# Swapping side chains in a nanobody against a lactococcal lipoprotein

Our target was the Ltp family lipoprotein from Lactococcus lactis subsp. cremoris.

Target sequence: MDGLTGNSLAQTKTAISYLYTGHMSKQGLYDQLTSEYGSQMTVDEANNAINRIDPLVNWNNLAILSAKSYRETGNLTGQALIDQLTSEYGSRFTPEQAQYGVLHIDDEVKSSAIWN

Starting nanobody, numbered sequentially along its chain: EVQLVESGGGLVQPGGSLRLSCAASGRTSSILSMAWFRQAPGQEREFVAGINWVEGITLYADSVRGRFTNSRDNSKNTLYLQMNSLRAEDTAVYYCAASKYGPNFGIVREEGFDYWGQGTLVTVSS

Computed backbone of the complex, before any changes:
């Protein structure tokens, strides 16, 4: 949103930084923003930051990028990769996003592709 | 399966340093993340630091941020916790934990960790 200043701008930048560094799902991003081990935002602050970027973010492409990382560094394939992407103890993508990420895992996807 | 063995605990004065090690053995290729937890007498076990090396995420509890450094060697078999500027409140049994998942550290729960060590005691005392 044009005109973001102060805490709202910083919170939005923090959310964006997590997408680039962690290839996070929307739920994973919310968890990171509200966590006492993360950004410690209130529920309202985290939701507002996410709502500002949500229509601009390509969550399917984040699933591709995350799938690539878990295959390349984690040596995961097949159902184990889907399980990592969807588990509440893992990445917490939706099943549809995880399936998309795995289906397109060999596509060339740049970091800038996290945006629509 | 995976076995985790902690070492490096001991008695240290306030302001001192210790380096804990956690050696992983067995099917270590299935491990995607490791963490340190600690438990002081009469307290619940709490998260200290964690590494998801697939996504390159390292997180710390606020109480240790800036004083502790969590790191992993290139072999992926050993996790270290460098503890500096130790305080009496750091006294606890320190546990190493490992997960088959790359956890979302926004929700760090013991249930997400599949393997646990026996713990190593750190005592910070004058």
């Amino acid at each position: 949103m044009d005109g973001l200043t102060g805490n709202s701008l910083a919170q939005t930048k923090t959310a964006i930084s997590y997408l680039y560094t962690g290839h996070m799902s929307k739920q994973g991003l919310y968890d990171q923003l509200t966590s006492e081990y993360g950004s410690q935002m209130t529920v309202d602050e985290a939701n507002n930051a996410i709502n500002r970027i949500d229509p601009l973010v390509n969550w399917n492409n984040l699933a591709i990028l995350s799938a690539k990382s878990y295959r390349e560094t984690g040596n995961l394939t097949g159902q184990a990769l889907i399980d990592q992407l969807t588990s509440e103890y893992g990445s917490r993508f939706t099943p549809e996003q995880a399936q998309y990420g795995v289906l397109h895992i060999d596509d060339e996807v740049k970091s800038s592709a996290i945006w629509n | 399966e995976v076995q985790l063995v902690e070492s490096g605990g001991g008695l240290v004065q306030p302001g001192g340093s210790l380096r804990l090690s956690c050696a992983a053995s067995g099917r270590t290729s299935s491990i995607l993340s490791m963490a340190w937890f600690r438990q002081a007498p009469g307290q619940e076990r709490e998260f200290v630091a964690g590494i998801n090396w697939v996504e390159g995420i390292t997180l710390y509890a606020d109480s240790v941020r800036g004083r502790f450094t969590n790191s992993r060697d290139n072999s992926k078999n050993t996790l270290y916790l460098q503890m500096n500027s130790l305080r009496a409140e750091d006294t606890a049994v320190y546990y190493c934990a490992a997960s088959k998942y790359g956890p979302n550290f926004g929700i760090v729960r013991e249930e997400g960790f599949d393997y646990w060590g026996q713990g190593t005691l750190v005592t910070v005392s004058s």

Every structure and binding outcome here was a computed prediction, not a measurement.

## Leu32→Phe and Glu111→Thr

With Leu32→Phe and Glu111→Thr, binding was expected to fall sharply relative to the starting design. In the binder's CDR1, Leu32 rested against target Tyr70, Gly74 and Leu76, and phenylalanine also reached Thr73 and Gln84. In CDR3, threonine mostly gave up glutamate's contact with target Tyr89. Binder Asn52 also lost its hydrogen bond to target Tyr70. Either swap could have been responsible.

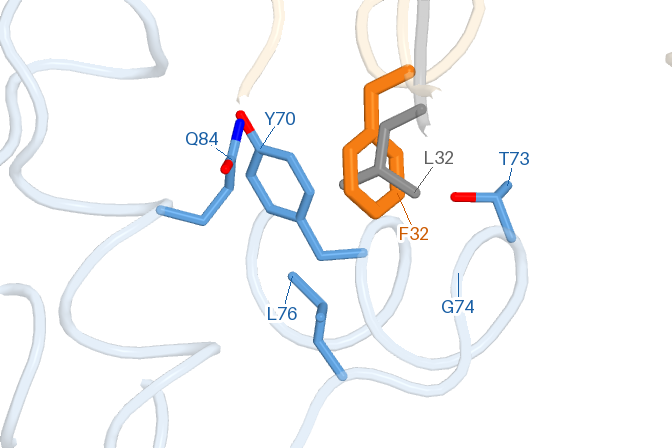
Leu32→Phe, with the old side chain gray, the new one orange, and target residues including Tyr70, Leu76 and Gln84 blue. These views use one predicted model apiece and draw its polar contacts as dashes; the text follows the consensus of the predictions, so the two can differ.

## Leu59→Tyr and Gly106→Ser

As a result of Leu59→Tyr and Gly106→Ser, predicted affinity dropped steeply. Binder Leu59 had only grazed target Gln32 and Tyr37, while the backbone of Gly106 hydrogen-bonded to target Ser35. Both swaps added bulk, but the variant could not be placed reliably on the target, so the cause stayed open.

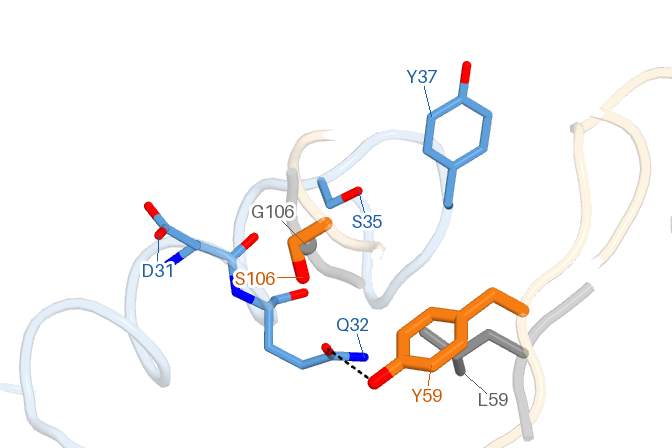
Leu59→Tyr and Gly106→Ser beside target Gln32, Ser35 and Tyr37.

## Tyr101→Ser

Tyr101→Ser was expected to weaken binding greatly. This CDR3 tyrosine lay against target Gln84, Ser87 and Tyr89, whereas serine offered just a backbone hydrogen bond to Gln84. Since the swap came alone, we could infer that this patch favored a broad side chain able to cover it.

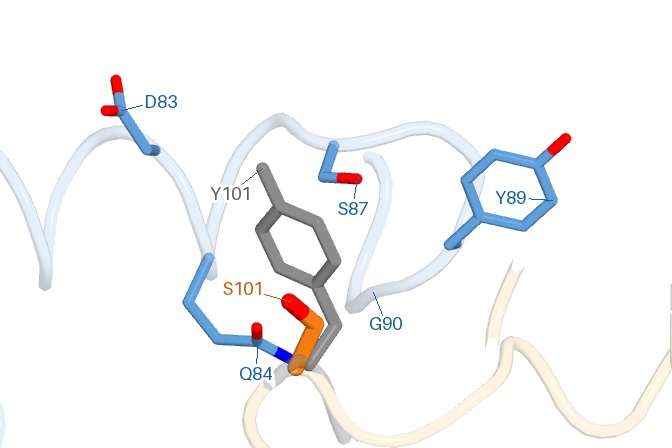
Tyr101→Ser with target Gln84, Ser87 and Tyr89.

## Leu59→Ile and Gly102→Phe

Leu59→Ile and Gly102→Phe severely compromised modeled affinity. Binder Leu59 had made only marginal contact, while Gly102 hydrogen-bonded through its backbone to target Gln84. A ring may have been hard to fit where the backbone came so close, though with paired swaps and no trustworthy bound structure, that remained a guess.

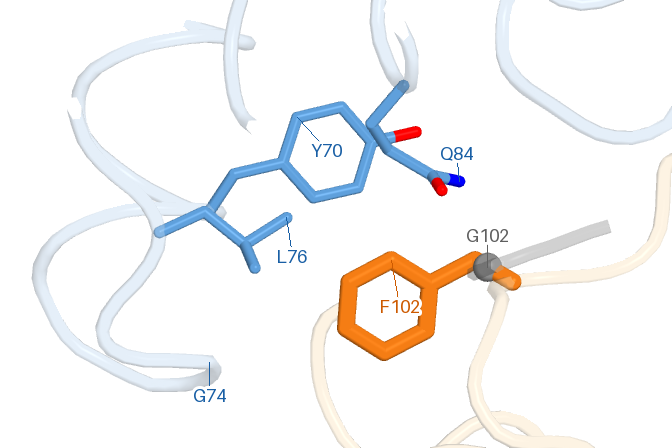
Gly102→Phe near target Tyr70, Leu76 and Gln84.

## Asn52→Gly and Glu55→Ile

Once Asn52→Gly and Glu55→Ile were in place, binding was expected to decrease relative to the best design so far, still the original. In CDR2, glycine removed the hydrogen bond to target Tyr70. Isoleucine kept glutamate's packing against target Gly22 and Tyr70 but could not replace its hydrogen bonds to His23 and Ser66. The pair apparently gave up polar contacts without gaining packing in return.

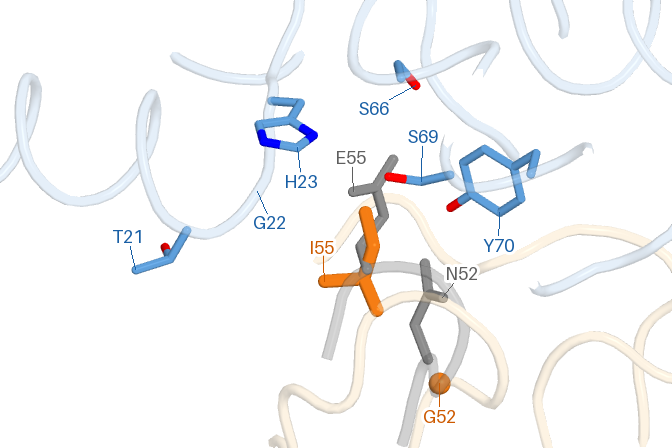
Asn52→Gly and Glu55→Ile with target Gly22, His23, Ser66 and Tyr70.

## Phe105→Tyr and Ile107→Pro

Following Phe105→Tyr and Ile107→Pro, computed affinity fell a long way. Binder Phe105 had scarcely met the target, and tyrosine added a hydrogen bond to the backbone of target Gly22, plus packing against Met24 and Gln32. But proline lost isoleucine's contact with target Asp31, and binder Leu32 and Asn52 lost contacts too. The local gain may have come at the expense of the wider fit.

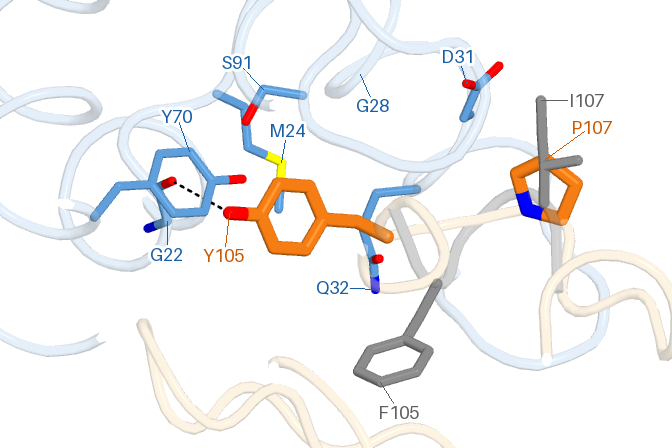
Phe105→Tyr and Ile107→Pro among target Gly22, Met24, Asp31 and Gln32.

## Pro103→Leu

Pro103→Leu was expected to improve binding greatly. Proline had only brushed target Tyr89 and Gly90, while leucine settled against Tyr89. Binder Leu59 also engaged target Gln32 and Tyr37, although binder Tyr101 lost touch with Tyr89 and binder Asn104 lost its backbone hydrogen bond to Gly90. The benefit could have come from hydrophobic contact with the ring, or from freeing CDR3 of proline's backbone constraint. This variant became the best design so far.

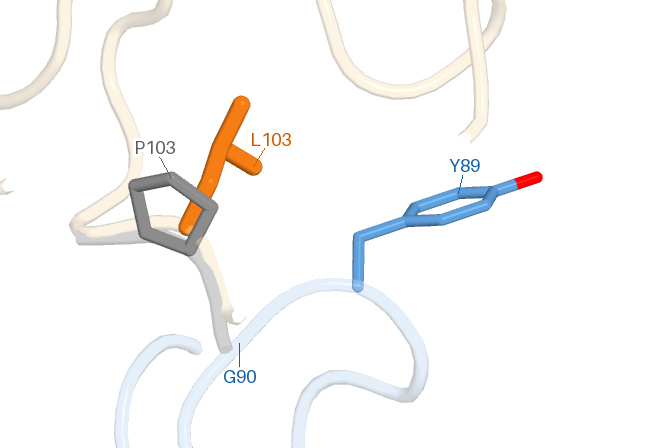
Pro103→Leu beside target Tyr89 and Gly90.

## Gly102→Arg

On that new background, Gly102→Arg badly compromised predicted affinity. Arginine reached target Tyr70 and hydrogen-bonded to Ser91 and the backbone of Gly22. However, glycine's backbone bond to target Gln84 disappeared, and binder Asn52 and Glu55 lost their hydrogen bonds to Tyr70. The long side chain probably intruded on a region that CDR2 already served.

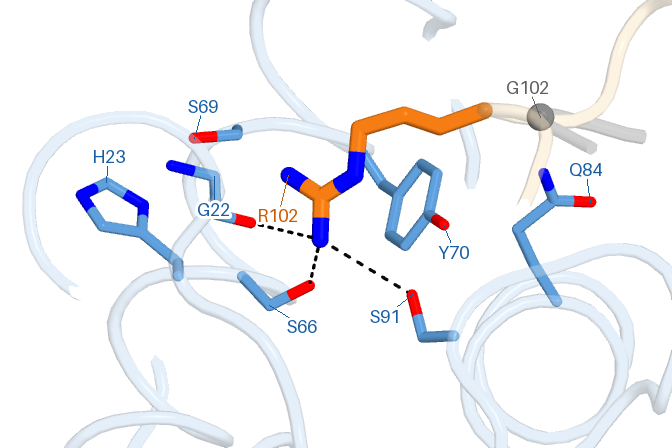
Gly102→Arg with target Gly22, Tyr70, Gln84 and Ser91.

## Leu32→Ile and Leu103→Glu

With Leu32→Ile and Leu103→Glu, binding was expected to sink far below the best design so far. No dependable bound arrangement emerged, leaving only the old contacts to reason from. Isoleucine branches closer to the backbone and may have fitted target Tyr70, Gly74 and Leu76 poorly, while glutamate put a charge where leucine had met target Tyr89.

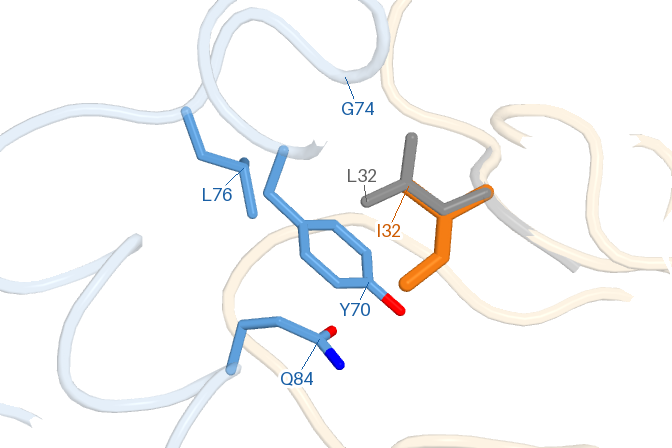
Leu32→Ile laid onto the earlier design's pose, near target Tyr70, Gly74 and Leu76.

## Ile107→Pro

As a result of Ile107→Pro, this time alone, modeled affinity decreased. Isoleucine had touched target Asp31 and Arg92, and proline kept only Asp31. A new backbone hydrogen bond from binder Phe105 to target Ser35 did not compensate. Proline's shorter reach or stiffer backbone may have suited this part of CDR3 less well.

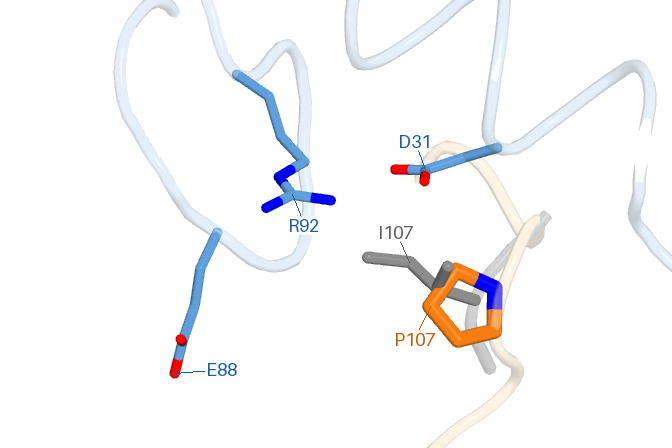
Ile107→Pro with target Asp31, Glu88 and Arg92.

## Glu55→Phe and Phe105→Ala

Together, Glu55→Phe and Phe105→Ala were expected to improve binding. At this stage, binder Glu55 touched target Gly22 and hydrogen-bonded to Tyr70. Phenylalanine instead spread across Gly22, His23, Ser66, Ser69 and Tyr70, a wider surface than isoleucine had covered earlier. At binder position 105, alanine tucked against target Gln32 and made a backbone hydrogen bond to Ser35.

Plausibly, a ring was added where it could lie flat and removed where it kept the loop at a distance, but neither swap was tested alone. Both were carried forward. Binder Leu103 now largely lost contact with target Tyr89, so that contact appeared dispensable here.

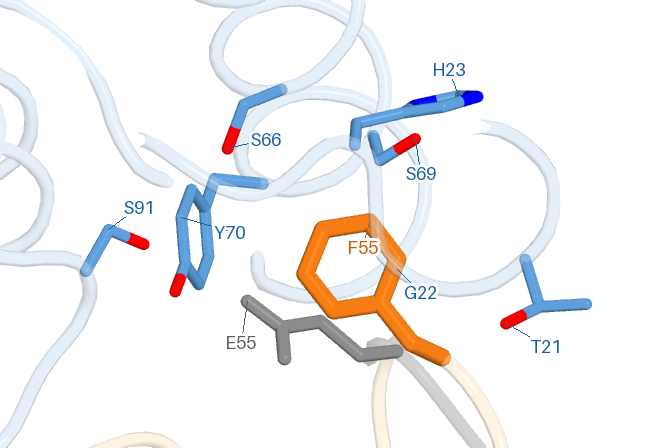
Glu55→Phe among target Gly22, His23, Ser66, Ser69 and Tyr70.

## Val54→Trp

Val54→Trp sharply reduced predicted affinity. Valine sat against Ser69, Tyr70 and Thr73 on a target helix, and tryptophan, for all its size, lost Tyr70. Binder Phe55 also left target His23, and binder Gly102 lost its hydrogen bond to target Gln84. The bulky indole may have propped the surfaces apart.

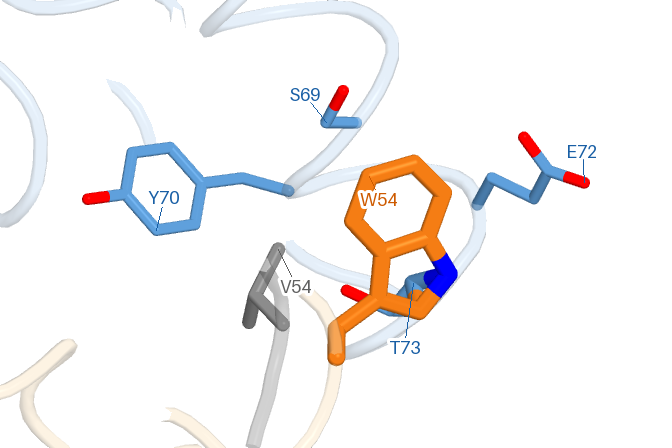
Val54→Trp beside target Ser69, Tyr70 and Thr73.

## Ile57→Ala and Tyr101→Leu

Once Ile57→Ala and Tyr101→Leu were introduced, binding was expected to drop steeply relative to the best design so far. Alanine lost isoleucine's contact with target Tyr18. Leucine retained target Tyr89 but no longer covered Gln84 or Ser87. Both swaps trimmed away packing, so either or both could have mattered.

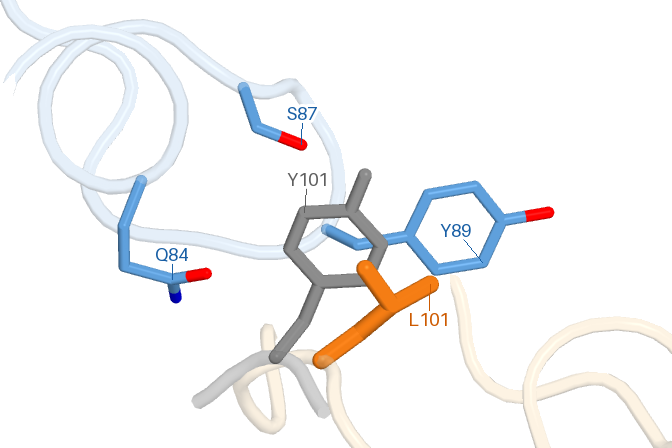
Tyr101→Leu with target Gln84, Ser87 and Tyr89.

## Tyr101→Ile and Leu103→Phe

After Tyr101→Ile and Leu103→Phe, computed affinity decreased. Like leucine before it, isoleucine held target Tyr89 and surrendered Gln84 and Ser87. Binder position 103 only skimmed Tyr89 with either side chain. Although the swaps came together, the contacts suggested that hydrophobicity alone could not replace a flat ring at position 101.

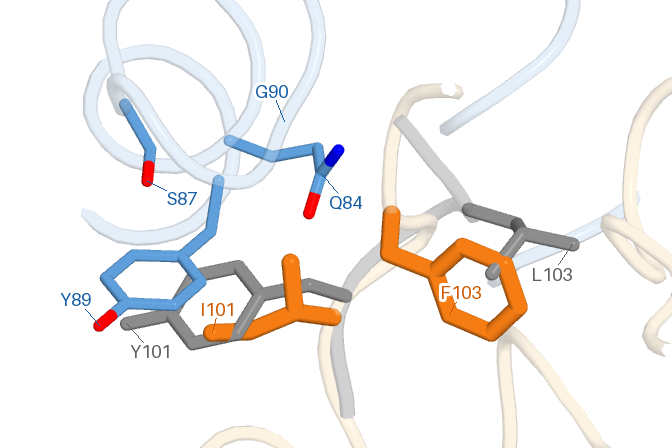
Tyr101→Ile and Leu103→Phe near target Gln84, Ser87 and Tyr89.

## Gly102→Ile and Ala105→Leu

Gly102→Ile and Ala105→Leu were expected to weaken binding greatly. Isoleucine kept the backbone hydrogen bond to target Gln84 and pressed against Tyr70 and Gln84, but binder Leu32 lost those same partners, suggesting competition for space. Meanwhile, Leu105 made only faint contact with target Gln32 and Ser35, where alanine had packed and hydrogen-bonded. Both positions seemed to favor small residues.

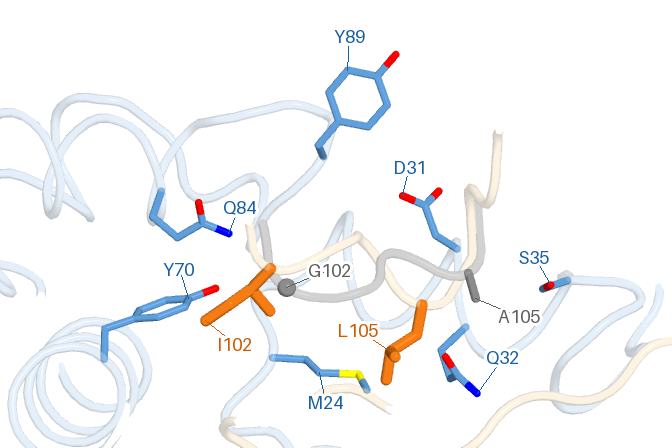
Gly102→Ile and Ala105→Leu with target Gln32, Ser35, Tyr70 and Gln84.

## Leu103→Val and Asn104→Asp

Leu103→Val and Asn104→Asp heavily compromised modeled affinity. Valine, like leucine, hardly reached target Tyr89. Binder Asn104 had hydrogen-bonded to target Asp31 and the backbone of Gly90 while lying against Asp31 and Tyr89. Aspartate traded all that for a salt bridge with target Arg92. The likely difficulty was replacing a hydrogen bond donor with a negative charge beside the acidic Asp31.

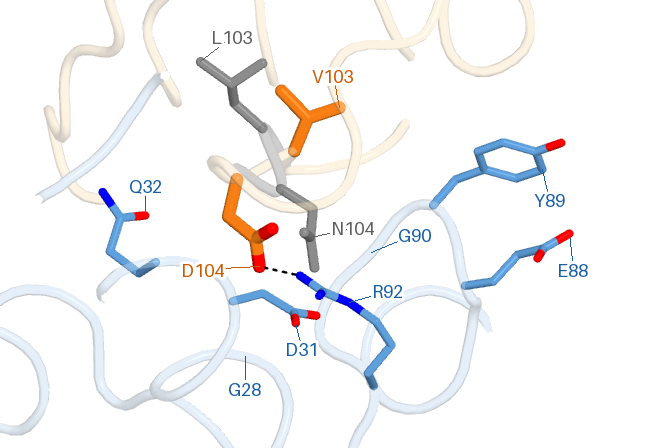
Leu103→Val and Asn104→Asp among target Asp31, Tyr89, Gly90 and Arg92.

## Trp53→Leu and Tyr101→Phe

With Trp53→Leu and Tyr101→Phe, binding was expected to increase relative to the best design so far. Binder position 53 merely brushed target Thr73 before and after. Phe101 preserved the packing against target Gln84, Ser87 and Tyr89 and added Asp83. That suggested the ring mattered more than the hydroxyl, though removing tryptophan could also have contributed. Both swaps were kept.

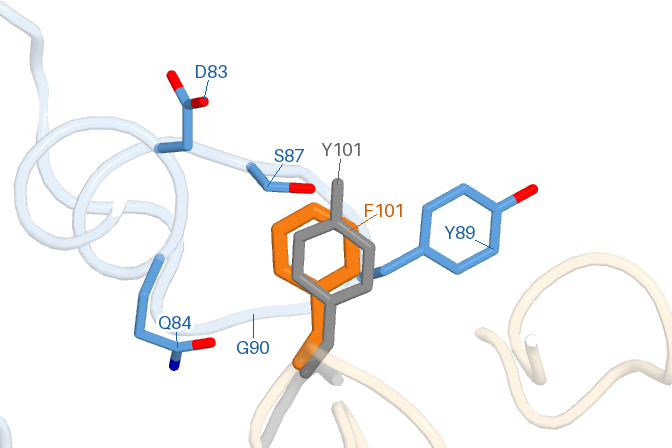
Tyr101→Phe with target Asp83, Gln84, Ser87 and Tyr89.

## Val54→Ile and Leu103→Tyr

As a result of Val54→Ile and Leu103→Tyr, predicted affinity fell sharply. The direct contacts did not explain it: isoleucine still met target Ser69, Tyr70 and Thr73, and tyrosine stayed at the fringe of target Tyr89. Elsewhere, binder Leu32, Asn52 and Ile57 lost their respective contacts with target Gly74, Tyr70 and Tyr18, perhaps because the added bulk shifted the fit.

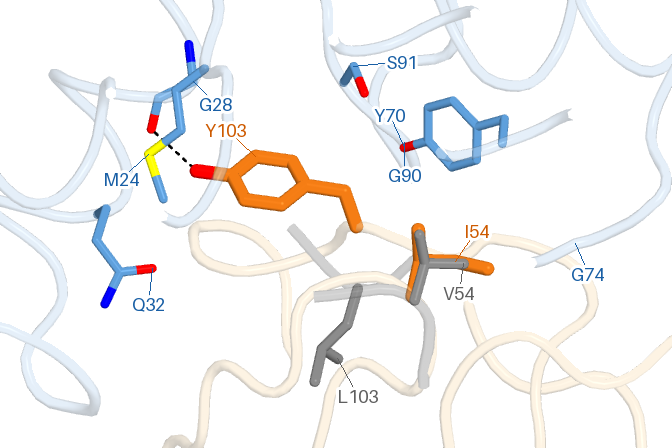
Val54→Ile and Leu103→Tyr with target Met24, Gln32, Tyr70 and Gly90.

## The final design and what the target favored

The best design overall carried Trp53→Leu, Glu55→Phe, Tyr101→Phe, Pro103→Leu and Phe105→Ala. It was predicted to bind far better than the starting nanobody, with a confidently modeled interface.

Final sequence: EVQLVESGGGLVQPGGSLRLSCAASGRTSSILSMAWFRQAPGQEREFVAGINLVFGITLYADSVRGRFTNSRDNSKNTLYLQMNSLRAEDTAVYYCAASKFGLNAGIVREEGFDYWGQGTLVTVSS

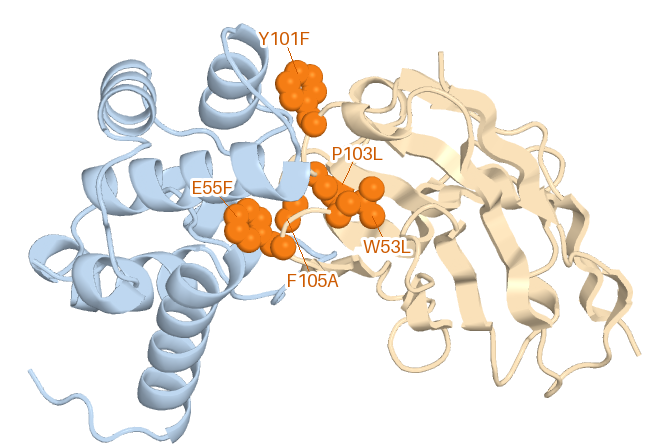
The whole final complex, with the target pale blue, the binder pale orange and the side chains that differ from the start as orange spheres.

So what did this target want? Around target Tyr70, the predictions favored leucine at binder position 32, a hydrogen-bonding Asn52, a compact Val54 and a broad Phe55. Binder Ile57 covered target Tyr18, while binder Phe47, Leu59, Ala61 and Val108 gathered around target Tyr37. Framework residues Tyr60, Asp62 and Arg65 added hydrogen bonds to that same target loop.

In CDR3, the predictions favored an aromatic ring at 101 against target Gln84, Ser87 and Tyr89, and a neutral amide at 104 beside target Asp31. They favored small residues at 102 and 105, whose backbones bonded to target Gln84 and Ser35. Leucine at 103 and isoleucine at 107 each outperformed proline in a single swap, and the change at 103 gave the largest predicted step forward.

They argued against bulk at binder positions 54 and 102, losing the ring at 101, and a negative charge at 104. Several variants gained contacts at the swapped residue, lost others elsewhere and fared much worse, so the predictions favored side chains that left room for their neighbors to keep working.